An aspartate, set between two prolines in a short loop, was the most distinctive residue of this site on a tetratricopeptide repeat protein from Pseudomonadota. The binder was an antibody Fv. All structures and outcomes came from comparing computed models, and none was measured.

Target sequence: MPTENVIQKSAALRGKGKFDDAIELIERSIHNIDPDTKVIAWLEAFRAAKEKGDQALTRKYAELVASEEPDMPSVQDYL

Starting design: VH: QVQLVQSGAEVKKPGASVKVSCKASGYTFNNRALHWVRQAPGQGLEWIGKIFIIEDVIHFNQKFEDRATLTVDRSTSTVYMELSSLRSEDTAVYYCAKSNLRKEDYWGQGTTVTVSS VL: DIQMTQSPSSLSASVGDRVTITCRTSGNVGRRLAWYQQKPGKAPKLLIYNVDKLEDAVPSRFSGSGSGTDYTLTISSLQPEDFATYYCQHQNTKTSTFGGGTKVEIK

Residues were numbered sequentially along each chain. Binder residues carry HC (heavy chain) or LC (light chain), while target residues, such as the loop's Asp71, carry no prefix.

## Design 1: HC 31 and 104

HC Asn31Arg was paired with HC Glu104Ala. The asparagine had hydrogen-bonded to the Asp36 backbone, and the glutamate had lain near that residue's like charge. Predicted binding was reduced. The arginine kept the bond and formed salt bridges with Asp36 and Glu68, but HC Asn100 and LC Thr93 lost hydrogen bonds, perhaps outweighing these gains.

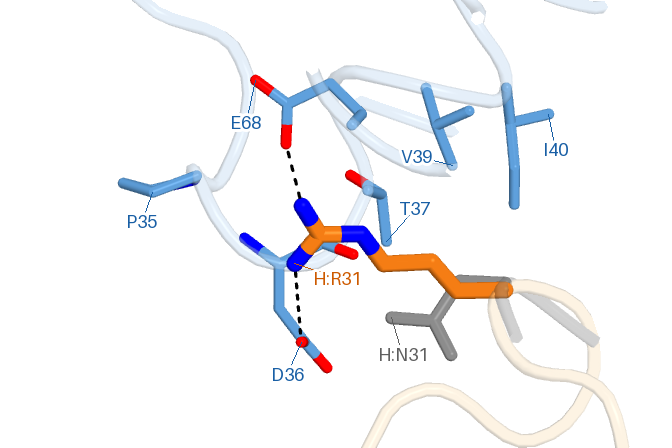
HC Asn31Arg is shown with the old side chain gray, the new orange, and target residues including Asp36 and Glu68 blue. Each close-up shows one of several predicted models, with close polar atoms joined by dashes; only those that persist from model to model count as bonds in the text.

## Design 2: HC 52

HC Phe52Val removed a ring that had rested against Glu69, Asp71 and Pro73. The variant was a far poorer predicted binder and could not be placed reliably. Valine was probably too short to span the loop.

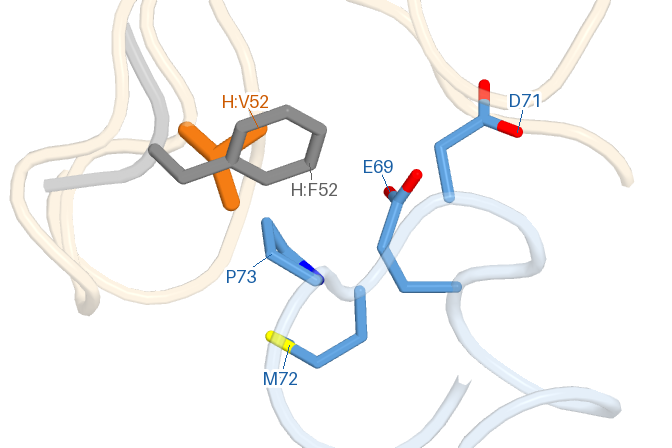
HC Phe52Val is shown beside Glu69, Asp71 and Pro73.

## Design 3: HC 30, 32 and 100, LC 32

HC Asn30Thr and HC Arg32Thr changed marginal contacts, while HC Asn100Gly replaced a hydrogen-bond partner of the Glu68 backbone and LC Arg32Phe a salt-bridge partner of Asp71. The calculation strongly disfavored the set. The binder adopted another pose, with the phenylalanine against Pro35, possibly because those polar anchors were gone.

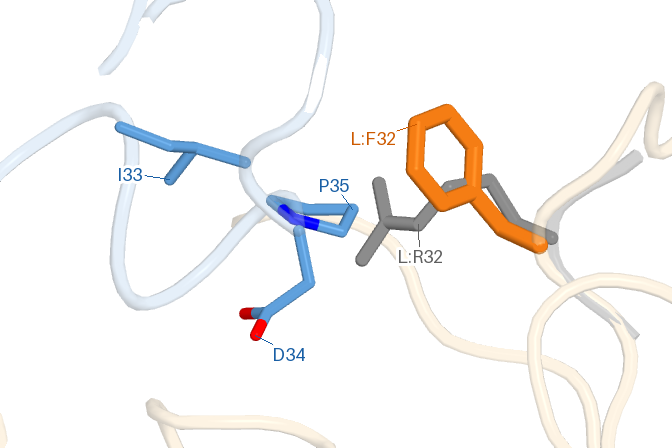
LC Arg32Phe appears near Pro35, with the old binder laid onto the new pose.

## Design 4: HC 30, 52 and 55, LC 92

HC Phe52Ala and HC Glu55Ser accompanied the peripheral HC Asn30Thr and LC Asn92Gly. The ring had covered the loop, and the glutamate had touched Met72 and hydrogen-bonded to the side chain and backbone of Ser74. Predicted affinity decreased sharply. No dependable pose emerged, plausibly because both CDR-H2 side chains had been shortened.

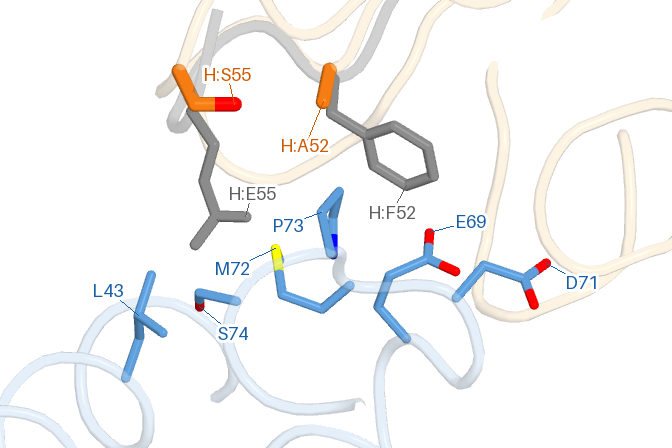
HC Glu55Ser and HC Phe52Ala are overlaid on the earlier pose near Asp71, Pro73 and Ser74.

## Design 5: HC 26, 31, 52 and 104

HC Gly26Tyr, at a position without steady contact, joined HC Asn31Thr and HC Glu104Arg near Asp36, and HC Phe52Leu on the loop. The result was a poorer predicted binder. Threonine met Val39 and Ile40 but lacked the Asp36 bond, and leucine reached only Pro73; either loss could have contributed.

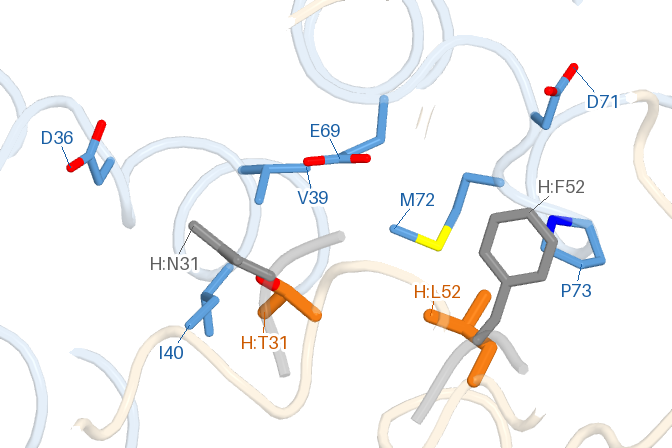
HC Phe52Leu and HC Asn31Thr are drawn with Asp36, Ile40 and Pro73.

## Design 6: HC 50, 54 and 55, LC 91

HC Lys50His and LC Gln91Ile altered residues that had grazed Asp71. With them, HC Ile54Leu changed a contact with Ile40, Leu43 and Met72, and HC Glu55Ile replaced the partner of Ser74. Predicted binding was greatly reduced, leaving the pose uncertain. Isoleucine's inability to form side-chain hydrogen bonds was one possible cause.

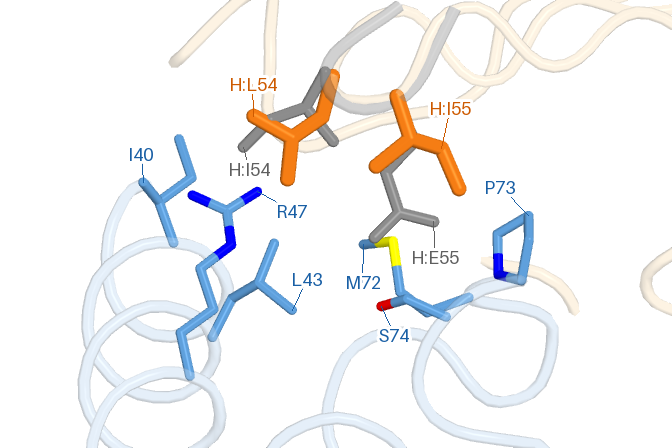
HC Ile54Leu and HC Glu55Ile are overlaid on the earlier pose near Leu43, Met72 and Ser74.

## Design 7: HC 31

HC Asn31Ser shortened the residue bonded to the Asp36 backbone. Predicted binding was improved, and this design replaced the starting one as the incumbent. Serine kept the bond and settled against Ile40, while HC Thr28 traded packing against Asp36 for a backbone hydrogen bond. The smaller side chain may have let CDR-H1 fit the helix more closely.

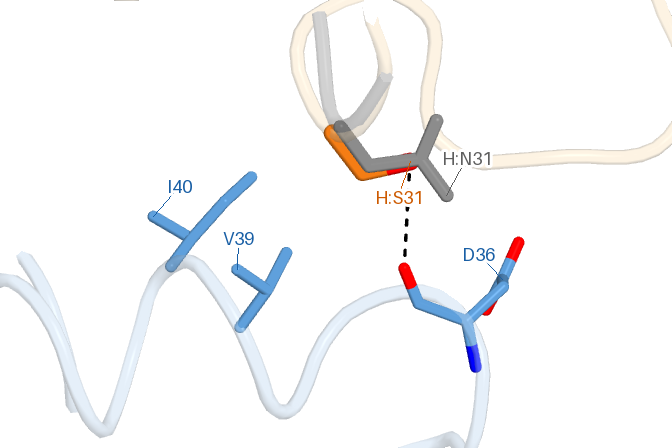
HC Asn31Ser is shown with Asp36, Val39 and Ile40.

## Design 8: HC 55

HC Glu55Lys reversed the charge of a residue that had touched Leu43 and Met72 and bonded to Ser74. It was heavily disfavored by the calculation, which found no reliable pose. Ser74 lay near the start of a helix, where exposed backbone amides generally suit an acceptor such as carboxylate, so lysine probably offered the opposite of what was needed.

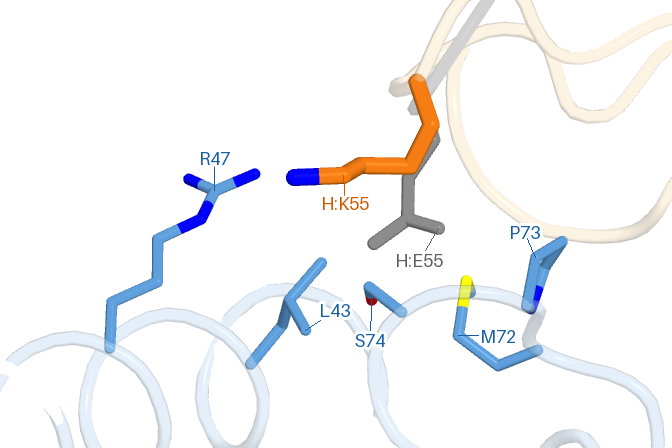
HC Glu55Lys is shown with Leu43, Arg47 and Ser74.

## Design 9: HC 33

HC Ala33Gly trimmed a residue in faint contact with Glu69. Predicted affinity decreased. That contact persisted, so the interface offered no explanation, although glycine may have loosened CDR-H1.

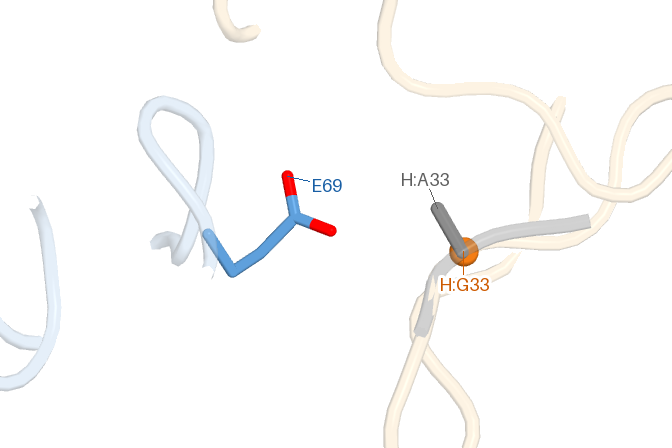
HC Ala33Gly appears beside Glu69.

## Design 10: HC 101 and 102

HC Leu101Arg and HC Arg102Thr shifted an arginine along CDR-H3. The leucine had made no lasting contact, and the original arginine had leaned on Pro70. The pair gave a better predicted binder, which became the incumbent. HC Arg101 formed a salt bridge with Glu68 and bonded to the Ser67 backbone, while HC Lys50 gained a salt bridge with Asp71. Better charge pairing probably outweighed a lighter Pro70 contact and the lost bond from HC Asn100.

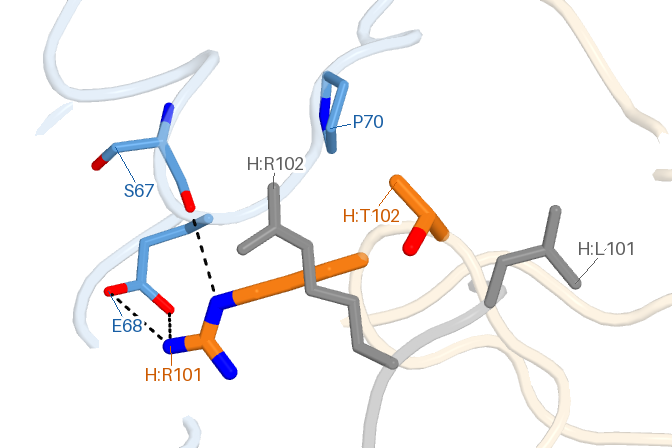
HC Leu101Arg and HC Arg102Thr appear with Ser67, Glu68 and Pro70, with the old binder laid onto the new pose.

## Design 11: HC 31 and 55

HC Ser31Asp changed the residue touching Asp36 and Ile40, and HC Glu55Ala the one engaging Met72 and Ser74. Together they were predicted to diminish binding severely, and the complex could not be modelled with confidence. Loss of the Ser74 bonds, repulsion from Asp36, or both may have been responsible.

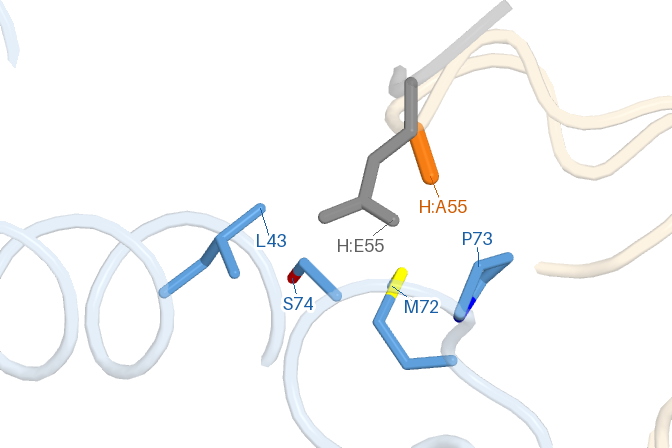
HC Glu55Ala is overlaid on the earlier pose near Met72 and Ser74.

## Design 12: HC 52, LC 93

HC Phe52Gly removed the ring covering the loop, while LC Thr93Ser trimmed a residue that had bonded to Asp71 and touched Gln76. Predicted affinity decreased steeply, with no trustworthy pose. Given design 2, the missing ring was the likelier cause.

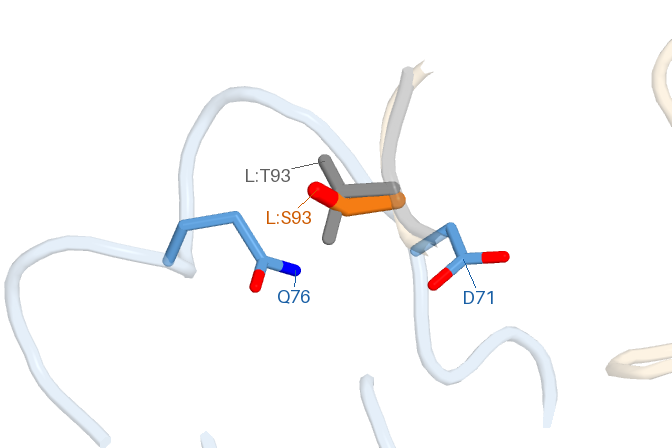
LC Thr93Ser is overlaid on the earlier pose beside Asp71 and Gln76.

## Design 13: LC 93

LC Thr93His enlarged the same neighbour of Asp71 and Gln76. Predicted binding was essentially unchanged, and the incumbent was retained. Histidine preserved the packing and the backbone hydrogen bond, suggesting that the threonine hydroxyl's bond to Asp71 was dispensable.

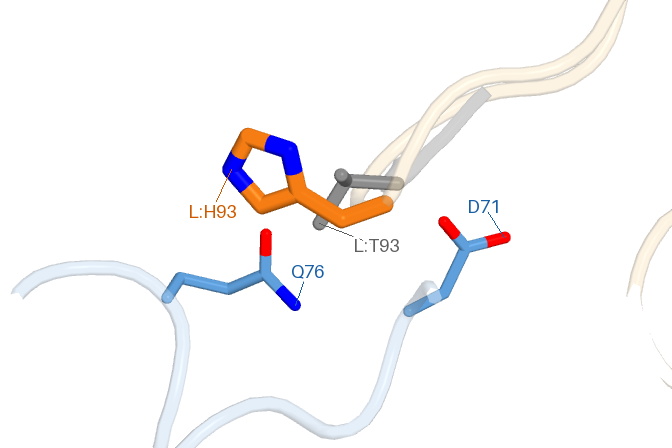
LC Thr93His is drawn with Asp71 and Gln76.

## Design 14: HC 54

HC Ile54Gly deleted a side chain that had nestled against Leu43 and Met72. The calculation disfavored it. Glycine made no steady contact, and new salt bridges from HC Arg32 apparently could not compensate for the uncovered hydrophobic patch.

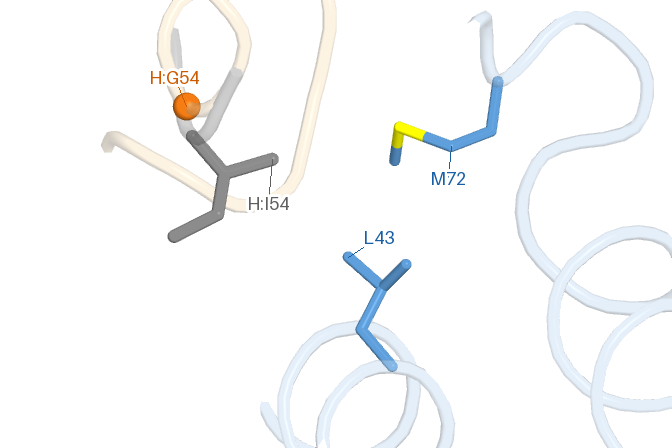
HC Ile54Gly appears beside Leu43 and Met72.

## Design 15: HC 55

HC Glu55Met replaced the partner of Ser74 with an uncharged side chain of similar length. Predicted binding was sharply reduced. Methionine lay against Met72, Pro73 and Ser74 but formed no hydrogen bonds, the clearest indication that this position depended on its carboxylate more than its bulk.

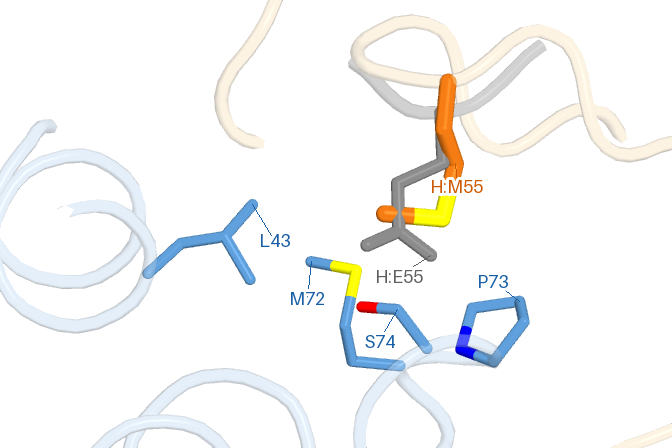
HC Glu55Met is shown with Met72, Pro73 and Ser74.

## Design 16: HC 52 and 99

HC Phe52Tyr added a hydroxyl to the ring on the loop, and HC Ser99Asp replaced a residue then hydrogen-bonded to Glu69. This was a much poorer predicted binder. Tyrosine still met Asp71 and Pro73, but both positions lost Glu69. Crowding by the hydroxyl and repulsion between acids were plausible causes that could not be separated.

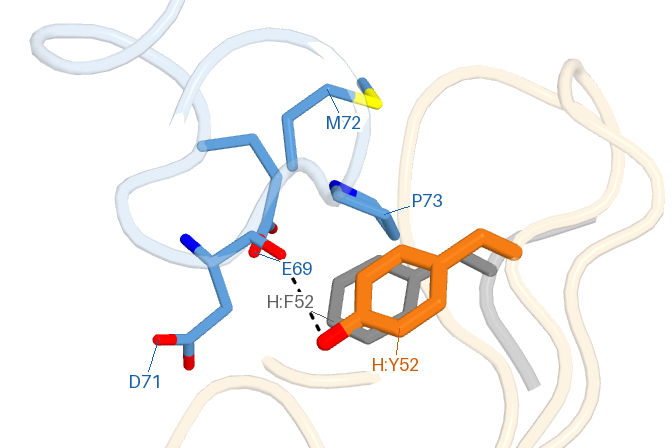
HC Phe52Tyr is drawn with Glu69, Asp71 and Pro73.

## Design 17: HC 31

HC Ser31Tyr put a large ring where serine had bonded to Asp36 and touched Ile40. It was predicted to diminish binding greatly. Tyrosine rested on Thr37 and Ile40, but the Asp36 bond disappeared, as did the backbone bond from HC Thr28. Its bulk probably displaced CDR-H1.

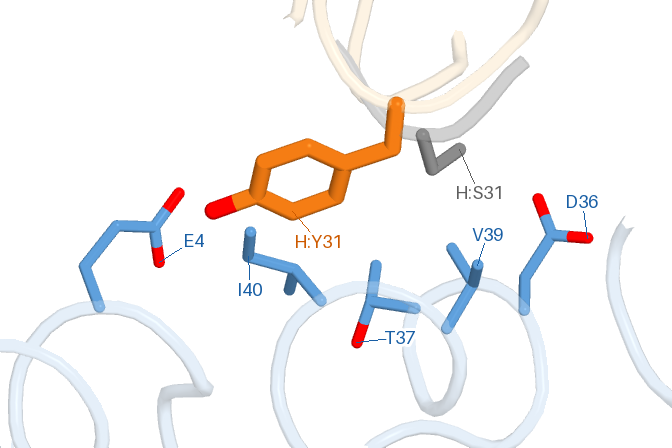
HC Ser31Tyr appears with Asp36, Thr37 and Ile40.

## Design 18: HC 28, 32 and 34, LC 92

HC Thr28Asn and HC Arg32His came with HC Leu34Met and LC Asn92Ser. The threonine had engaged Asp36 and Thr37, the arginine had paired with Glu68, and the others had made little or no contact. Predicted affinity increased, and all four mutations entered the incumbent. HC Asn28 hydrogen-bonded to Asp36 and Thr37, and HC His32 bonded to and lay against Asp36. A closer hold on this helix may have offset interactions lost at Asp71, although no mutation could be credited individually.

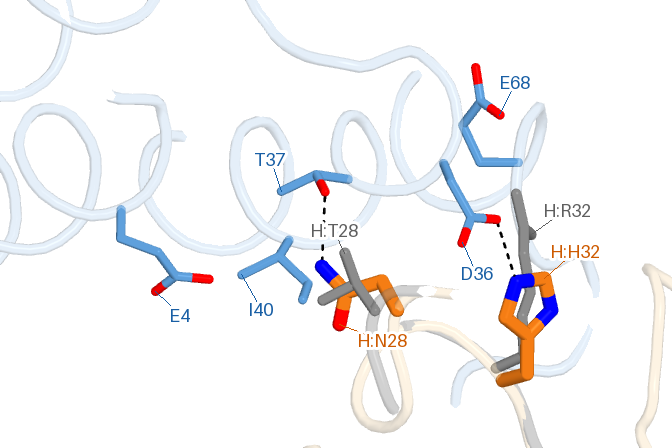
HC Thr28Asn and HC Arg32His are shown with Asp36, Thr37 and Glu68.

## What the predictions favored

Design 18 was the best overall and a far better predicted binder than the start, with a confidently modelled interface. It carried HC Thr28Asn, Asn31Ser, Arg32His, Leu34Met, Leu101Arg and Arg102Thr, together with LC Asn92Ser.

Final design: VH: QVQLVQSGAEVKKPGASVKVSCKASGYNFNSHAMHWVRQAPGQGLEWIGKIFIIEDVIHFNQKFEDRATLTVDRSTSTVYMELSSLRSEDTAVYYCAKSNRTKEDYWGQGTTVTVSS VL: DIQMTQSPSSLSASVGDRVTITCRTSGNVGRRLAWYQQKPGKAPKLLIYNVDKLEDAVPSRFSGSGSGTDYTLTISSLQPEDFATYYCQHQSTKTSTFGGGTKVEIK

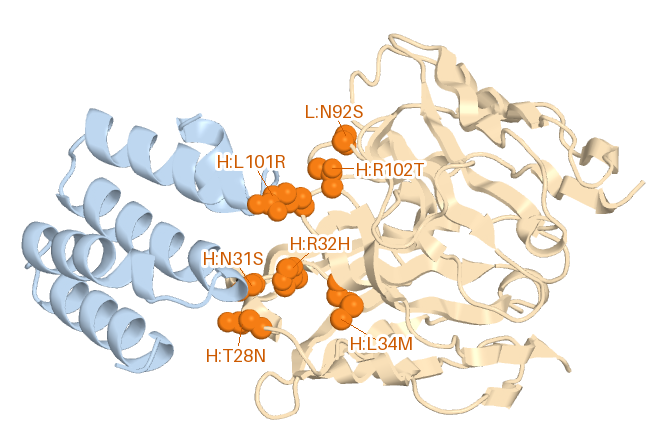
The final complex is shown with the target pale blue, the binder pale orange, and side chains that differ from the start as orange spheres.

The predictions favored an intact CDR-H2 core: phenylalanine at HC 52 across the Asp71 loop, a hydrophobic side chain at HC 54 against Leu43 and Met72, and glutamate at HC 55 accepting hydrogen bonds from Ser74. Around Asp36, they favored a small hydrogen-bonding serine at HC 31 and, within a combined change, asparagine at HC 28 and histidine at HC 32. The preferred design also met Glu68 with arginine at HC 101 and Asp71 with arginine at LC 32, while LC 93 accepted threonine or histidine.

The changes to avoid, by these calculations, were shrinking the HC 52 ring, removing the HC 55 carboxylate, adding bulk at HC 31, and placing glycine at HC 33 or 54. Even on this acidic surface, extra salt bridges did not by themselves ensure improved predicted binding.